# A nanobody against a teleost long-chain-fatty-acid–CoA ligase

The starting design is a 118-residue nanobody that sits across the N-terminal helix of its target, a long-chain-fatty-acid–CoA ligase sequence from teleost fish, possibly a single domain. Every structure and outcome here is predicted, and none is measured.

Target sequence: MEGENVATNEVTDILITVDCIEEANVYGVKVPGHEGRIGMAAVKLKDGHEFDGSDTYECVKTSLPIYARPRFIRIQNSLALTGTFKKIKAKLAEDGFNPATIHDPLYILDENKGYIPMTQEMYDSISSGRVRL

Starting design: QVQLVETGGGLVQPGGSLKLSCAASGSIGDDYLLGWYRQAPGKQRELVATMLGSLSRISEDSVKGRFTISRDNAKNTVYLQMNSLKPEDTAVYYCNAVKIWEEDLNYWGQGTQVTVSS

In silico complex, binder last:
Amino acid sequence: MEGENVATNEVTDILITVDCIEEANVYGVKVPGHEGRIGMAAVKLKDGHEFDGSDTYECVKTSLPIYARPRFIRIQNSLALTGTFKKIKAKLAEDGFNPATIHDPLYILDENKGYIPMTQEMYDSISSGRVRL
Amino acid sequence: QVQLVETGGGLVQPGGSLKLSCAASGSIGDDYLLGWYRQAPGKQRELVATMLGSLSRISEDSVKGRFTISRDNAKNTVYLQMNSLKPEDTAVYYCNAVKIWEEDLNYWGQGTQVTVSS
């Protein structure tokens, strides 16, 4: 119970029902100009699968309320499970969602298209306040 | 700052019912995962039920069909309806509220004792 975050586990449990997803770590990231944290997931894909942004969005949309849906997804070939769960999530949260510094594939949630590839232009728009999340 | 206070526990005979209440002293928006946990003597605390917005989930198989979680936003209160109680349900029941994405905003109540015995 202590050292366990039940709120993010609820989101993780939904994500791992998606066909292409093997494992997930879910955490909150700070967004410039935003008072709170926004949800993000680091996802390991099943062997032989590619990330399916539309399928993932359909699962998240039907199973989670809007404020609990990860807005960003980061694809990792191997989730780091060495060390404590809290330390792993803290490092992921510190990394944030900037495609200039994160070399893993990044996706952002689009309400019409699902999870689409994150571009530097999208990040810049969010960080400058031109686009509100 | 949120403070949670559980009430409604007590002694009840097998087959009886209780409704636990968890009153919050601060605003709990729909972006909080609400939960009921229980801890029996000599055992680890276990998750019983959760609610995120209007989405509810009974996490413990042994209470499915018997327990229901709900909330009343006007009263800022979360409930656990407990029916067909068994001696195995004897435990201290705890309310929990965690703001999603803000792990440090994690609040626990003091617990309320439920005892099921003839």

Numbering is sequential along each chain and follows no antibody scheme. Binder Leu33, Tyr37 and Ile100 rest on the helix, while CDR1 and CDR2 meet the target around its Pro65 and Tyr67. In CDR3, Trp101 lies among the target's strands, and Glu102 touches the adjoining target loop.

## Glycine in place of Arg57

Binder Arg57, in CDR2, forms salt bridges with target Glu10 and Asp13. For the glycine variant, predicted binding deteriorates. No reliable pose emerges, but a likely cause is the loss of positive charge facing these two acids. The starting design remains the running best.

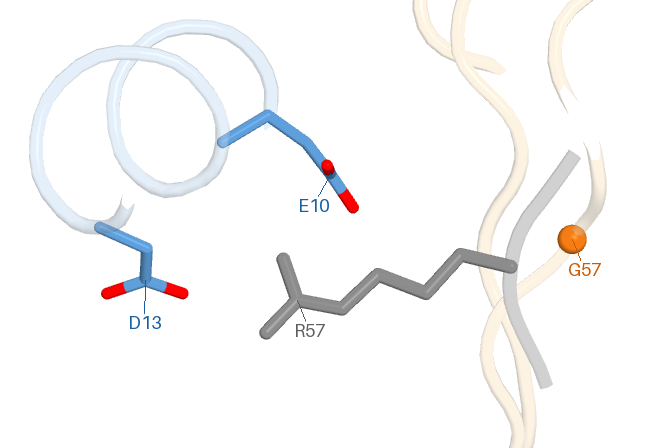
Glycine in place of Arg57, with the old side chain gray, the new residue orange, and target Glu10 and Asp13 blue. Only one of the repeated predictions is pictured each time, with dashes for its possible hydrogen bonds; the text counts only contacts that most of the models share.

## Threonine in place of Asp30, valine in place of Leu33

In CDR1, Asp30 touches target Tyr67 and makes a backbone hydrogen bond to it, while Leu33 covers target Val6, Ala7 and Glu10. Once both edits are made, the modelled interaction is about as strong as in the running best. Thr30 keeps the same contacts, and the shorter Val33 reaches only target Ala7. The pair seems tolerated but is not carried forward.

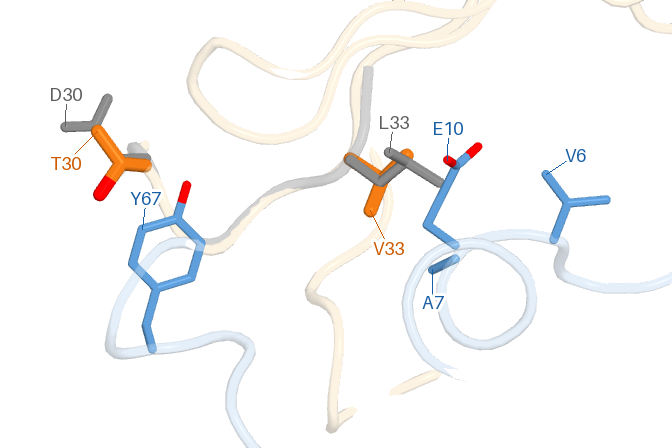
Valine in place of Leu33 and threonine in place of Asp30, with target Val6, Ala7, Glu10 and Tyr67.

## Lysine in place of Arg57, histidine in place of Glu103

Binder Arg57 pairs with the two target acids, and Glu103 in CDR3 lies against target Asn5. The edits leave the nanobody a stronger predicted binder, and both enter the running best. Lys57 keeps the bridge to target Asp13, His103 hydrogen-bonds to target Glu4, and framework Arg45 gains a bridge to target Glu2. Removing a negative charge beside this acidic helix may help, though neither edit is isolated.

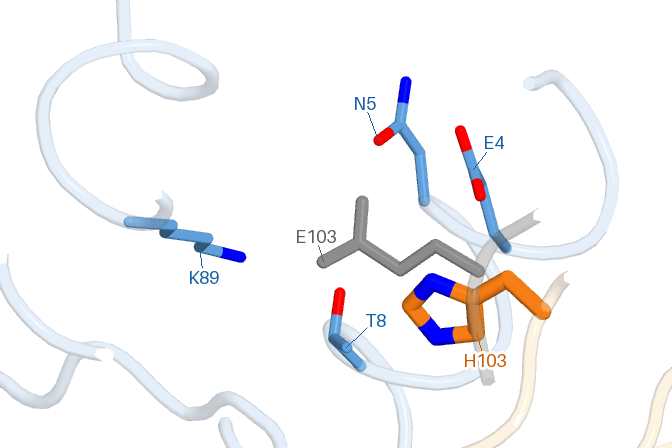
Histidine in place of Glu103, with target Glu4, Asn5, Thr8 and Lys89.

## Methionine in place of Asp30, tryptophan in place of Gly53

Binder Asp30 now rests on target Pro65, which Gly53 in CDR2 only grazes. This mutant is expected to bind less avidly than the running best. Met30 meets target Tyr67, and Trp53 covers target Leu64, Pro65 and Ala68. Binder Leu52 loses its hold on the last two, suggesting that the bulky indole displaces its neighbour.

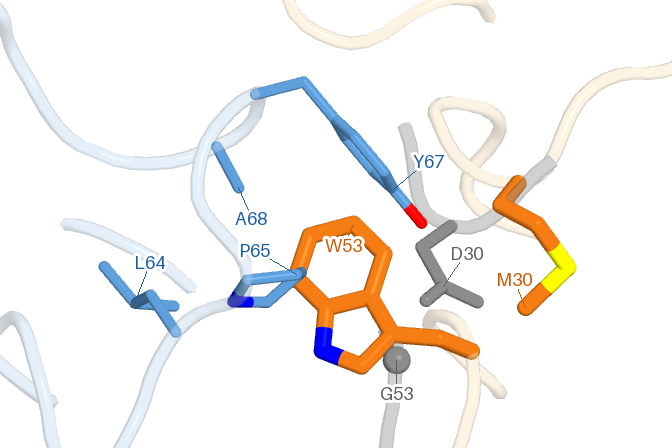
Tryptophan in place of Gly53 and methionine in place of Asp30, with target Leu64, Pro65, Tyr67 and Ala68.

## Alanine in place of Thr50, glutamine in place of Glu102

Thr50 in CDR2 hydrogen-bonds to target Glu10, and binder Glu102 to the backbone of target Arg37. The design carrying both edits underperforms the running best in computed binding. Ala50 makes no lasting contact, and Gln102 only brushes target Gly36 and Arg37. Either missing hydrogen bond could be responsible.

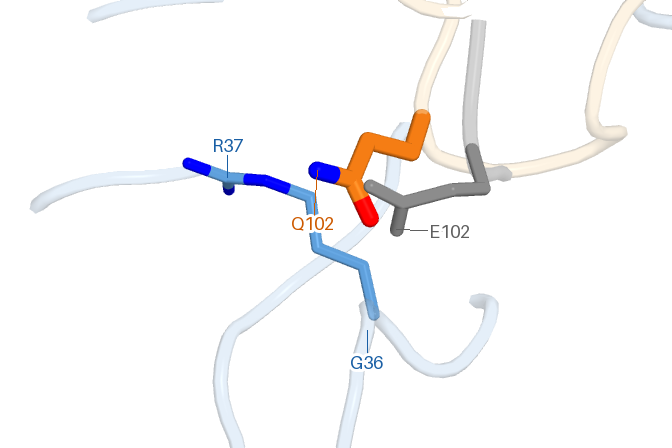
Glutamine in place of Glu102, with target Gly36 and Arg37.

## Serine in place of Val98, aspartate in place of Glu102

In CDR3, Val98 sits against target Gly3, and Glu102 holds the backbone of target Arg37. Predicted affinity for this variant goes down. Asp102 keeps the hydrogen bond and adds a salt bridge to that arginine, while Ser98 loses steady contact. A small polar side chain may cover the helix less well than valine.

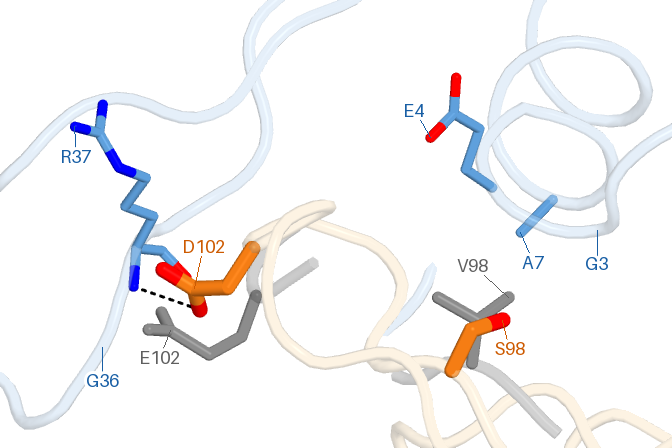
Aspartate in place of Glu102 and serine in place of Val98, with target Gly3, Gly36 and Arg37.

## Aspartate in place of Glu102

Here only binder Glu102, hydrogen-bonded to the backbone of target Arg37, changes. For this variant, predicted binding improves, and the edit joins the running best. Asp102 lies against the arginine and forms a salt bridge, while binder Trp101 gains target Pro70. The shorter acid appears to place its charge better. The comparison also points to Ser98 as the previous design's liability.

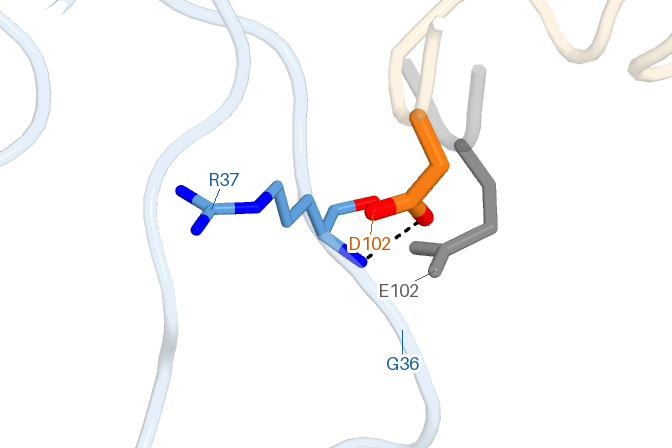
Aspartate in place of Glu102, with target Gly36 and Arg37.

## Isoleucine in place of Leu52

Leu52 in CDR2 touches target Pro65 and Ala68. Once the edit is made, the modelled interaction is undermined. Ile52 reaches only the proline. The two side chains are the same size, so branching nearer the backbone probably fits this surface less well.

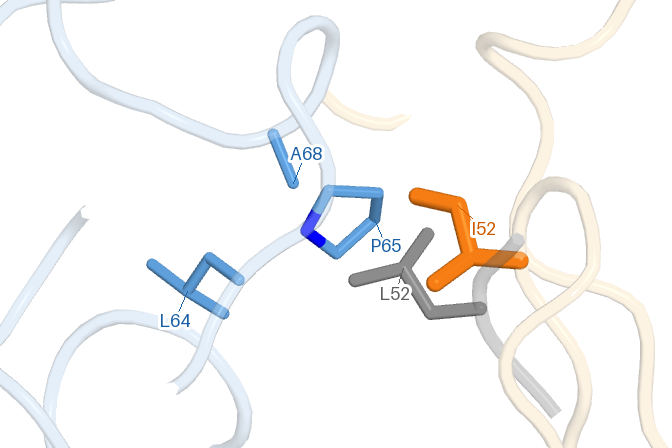
Isoleucine in place of Leu52, with target Leu64, Pro65 and Ala68.

## Glutamine in place of Leu55, isoleucine in place of Asp102

Leu55 in CDR2 skims target Ser63, and binder Asp102 pairs with target Arg37. The edits leave a weaker predicted binder. Gln55 settles against the serine, while Ile102 touches target Gly36 and cannot form a salt bridge. That lost pairing is a plausible cause.

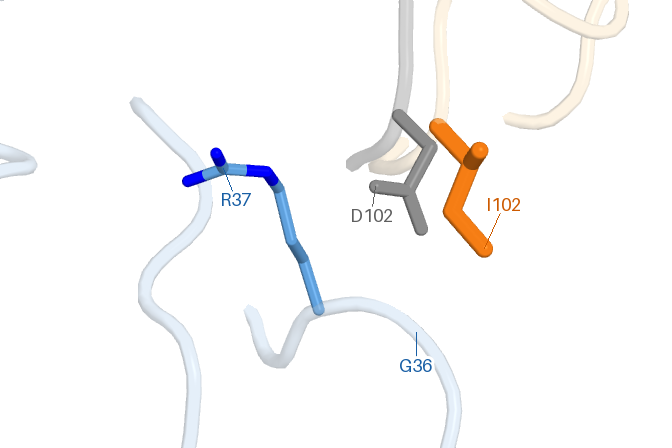
Isoleucine in place of Asp102, with target Gly36 and Arg37.

## Glutamate in place of Gly53, tyrosine in place of Val98

Binder Gly53 scarcely reaches target Pro65, and binder Val98 rests on target Gly3. This mutant is expected to bind far less avidly than the running best. Glu53 contacts the proline and Tyr98 hydrogen-bonds to target Asn5, but the pose shifts, and binder Leu33 loses target Val6 and Glu10. The original pose may lack room for one or both larger residues.

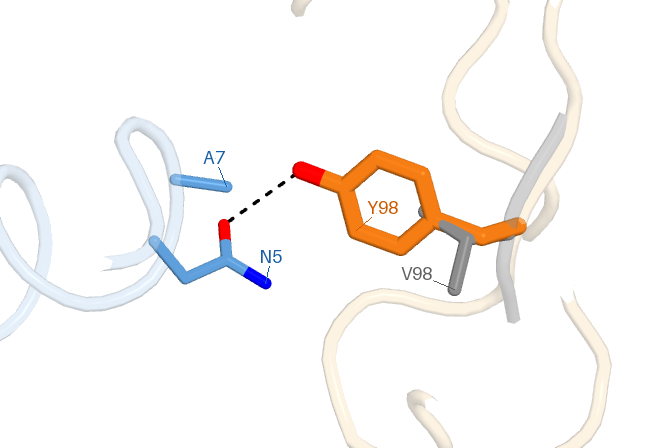
Tyrosine in place of Val98, with target Asn5 and Ala7 and the old binder laid onto the new pose.

## Glutamine in place of Leu33, glycine in place of Val98

Binder Leu33 covers target Val6, Ala7 and Glu10, and binder Val98 covers target Gly3. With these edits, the design falls short of the running best in computed binding. Gln33 hydrogen-bonds to the backbone of target Val6 and Ala7, while Gly98 has no stable contact. The polar bonds apparently fail to make up for reduced hydrophobic cover on the helix.

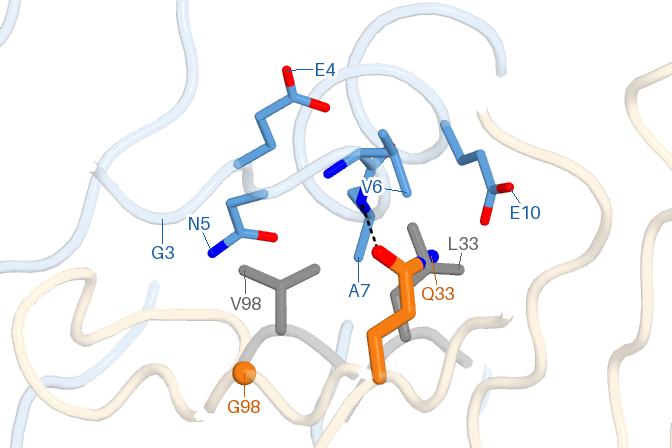
Glutamine in place of Leu33 and glycine in place of Val98, with target Gly3, Val6, Ala7 and Glu10.

## Asparagine in place of Asp30, tyrosine in place of Leu105

Binder Asp30 lies against target Tyr67, while Leu105 in CDR3 has no consistent target contact. Predicted affinity goes up, and both edits join the running best. Asn30 keeps the same contact, and Tyr105 gains none. Binder Lys57 picks up a bridge to target Glu10, while binder Leu52 loses target Ala68, so that contact seems dispensable. The edited residues' own contacts do not explain the gain.

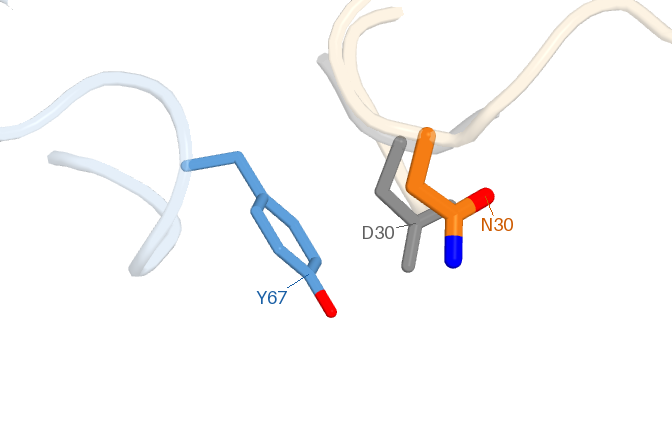
Asparagine in place of Asp30, with target Tyr67.

## Isoleucine in place of Asp31

Asp31 in CDR1 also touches target Tyr67. For the isoleucine variant, predicted binding deteriorates. Ile31 still meets the ring, and binder Leu52 now joins it, so the contacts leave the decline unexplained.

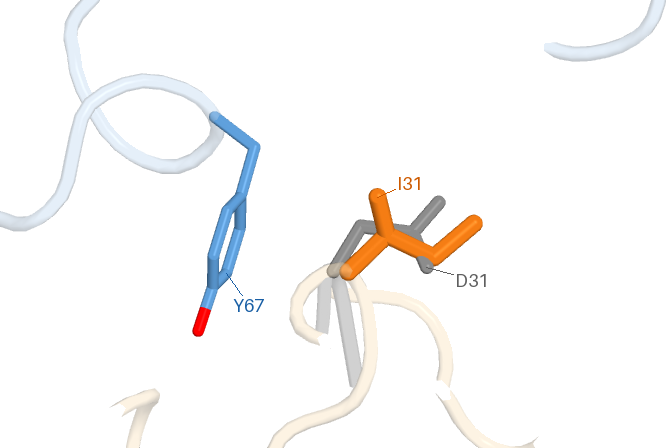
Isoleucine in place of Asp31, with target Tyr67.

## Arginine in place of Asn30, valine in place of Thr50

Binder Asn30 rests on target Tyr67, and binder Thr50 now only grazes target Val6 and Glu10. Once the edits are made, the modelled interaction weakens. Arg30 adds a backbone hydrogen bond to the tyrosine, and Val50 stays marginal. The cost may lie on the helix, where binder Leu33 loses target Glu10 and binder Ile100 loses target Ala7.

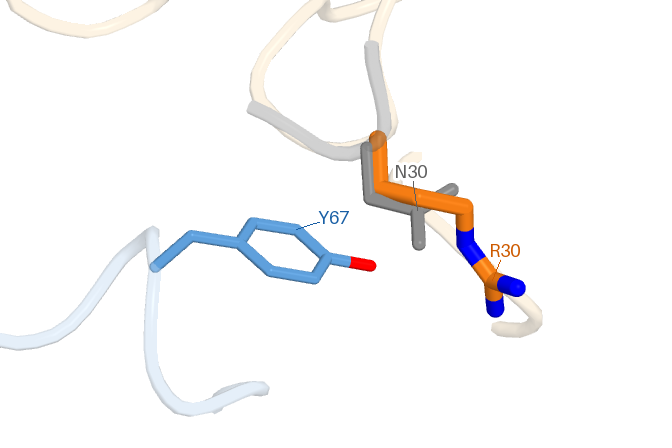
Arginine in place of Asn30, with target Tyr67.

## Tyrosine in place of Leu52, glycine in place of Asp102

Binder Leu52 touches target Pro65, and binder Asp102 bridges to target Arg37. The edits leave a far weaker predicted binder. There is no trustworthy pose from which to read contacts. Glycine cannot keep the salt bridge and tyrosine may crowd the proline, but their effects cannot be separated.

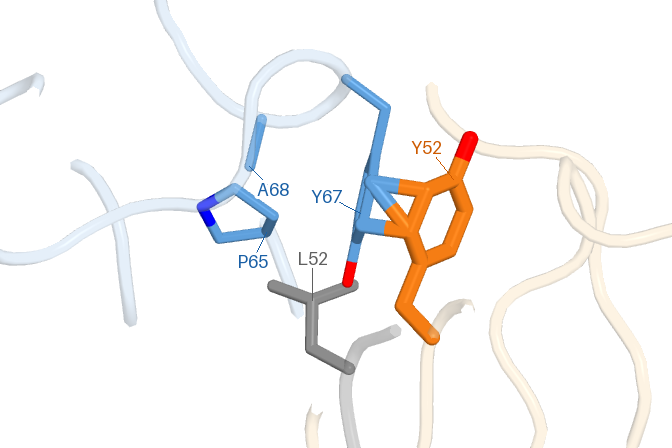
Tyrosine in place of Leu52, with target Pro65, Tyr67 and Ala68.

## Glutamate in place of His103, isoleucine in place of Tyr105

Binder His103 lies against target Glu4, and binder Tyr105 has no steady partner on the target. The design carrying these edits underperforms the running best in computed binding. Glu103 hydrogen-bonds to target Thr8 but also sits against target Glu4, where like charges may repel. Ile105 makes no lasting contact, though an indirect effect is possible.

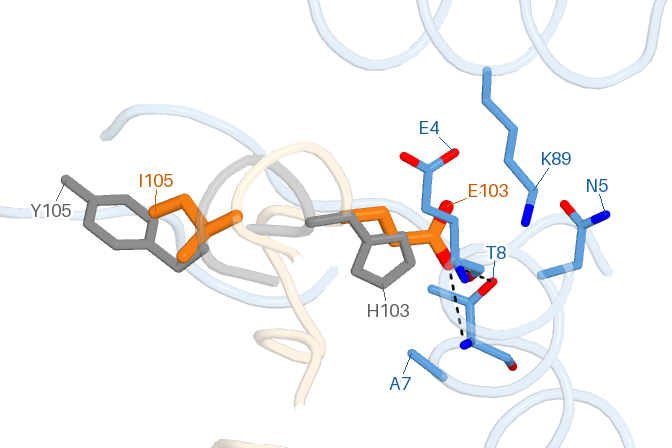
Glutamate in place of His103 and isoleucine in place of Tyr105, with target Glu4, Asn5 and Thr8.

## Histidine in place of Asn96, tyrosine in place of Val98

In CDR3, Asn96 brushes target Gly3, and Val98 sits against it. Predicted affinity goes down sharply. His96 remains peripheral, while Tyr98 spreads over target Gly3, Glu4 and Ala7. Binder Leu33, Ile100 and Trp101 lose target Glu10, Val11 and Pro70 respectively, suggesting that the ring pushes other side chains out of position.

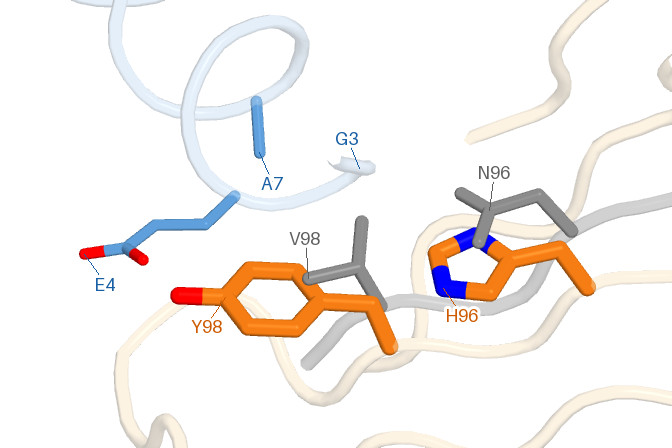
Tyrosine in place of Val98 and histidine in place of Asn96, with target Gly3, Glu4 and Ala7.

## Tyrosine in place of Val98, arginine in place of Asn106

Binder Val98 covers target Gly3, and Asn106 in CDR3 lightly touches target Met1 and Glu4. This mutant is expected to bind far less avidly than the running best. Tyr98 hydrogen-bonds to the glycine's backbone, and Arg106 bridges to target Glu2 and Glu4. However, binder Leu33 and Leu47 both lose target Val6, and this disturbed packing probably outweighs the new polar contacts.

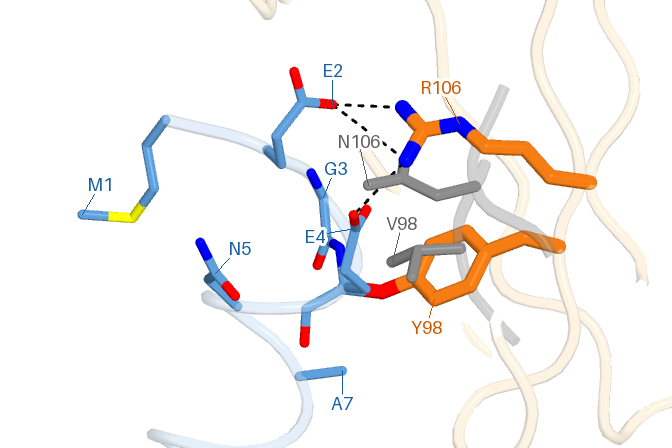
Tyrosine in place of Val98 and arginine in place of Asn106, with target Met1, Glu2, Gly3 and Glu4.

## The overall best design

The best design carries asparagine in place of Asp30, lysine in place of Arg57, aspartate in place of Glu102, histidine in place of Glu103 and tyrosine in place of Leu105. It is predicted to bind far better than the starting design, with moderate confidence in the modelled interface.

Final sequence: QVQLVETGGGLVQPGGSLKLSCAASGSIGNDYLLGWYRQAPGKQRELVATMLGSLSKISEDSVKGRFTISRDNAKNTVYLQMNSLKPEDTAVYYCNAVKIWDHDYNYWGQGTQVTVSS

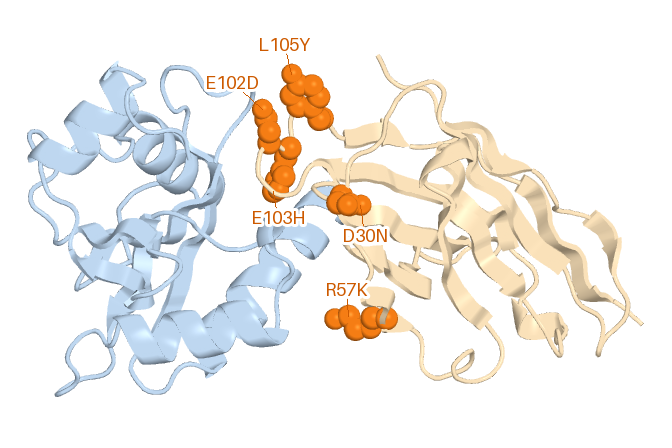
The final complex, with the target pale blue, the binder pale orange and the side chains that differ from the start as orange spheres.

## What this target wants from a binder

The predictions favor a hydrophobic centre around binder Trp101, which is never edited but contacts the target's strands extensively and hydrogen-bonds to the backbone of target Tyr67. Aliphatic binder residues Leu33, Leu47, Val98 and Ile100 cover the N-terminal helix, and binder Leu52 suits target Pro65 better than isoleucine does.

Around this centre, they favor complementary charges: a short acid at binder position 102 for target Arg37, and a basic residue at binder position 57 for target Glu10 or Asp13. Polar binder residues Asn30 and Asp31 lie beside target Tyr67. Support for binder Asn30, His103 and Tyr105 comes only from paired edits.

The predictions argue against removing the charges at binder positions 57 and 102, placing isoleucine at 31, or enlarging Gly53, though the last is never tested alone. Binder Val98 is best left as it is: designs with serine or glycine there fare worse, and all those with tyrosine fare far worse. New hydrogen bonds and salt bridges do not appear to repay lost packing on the helix.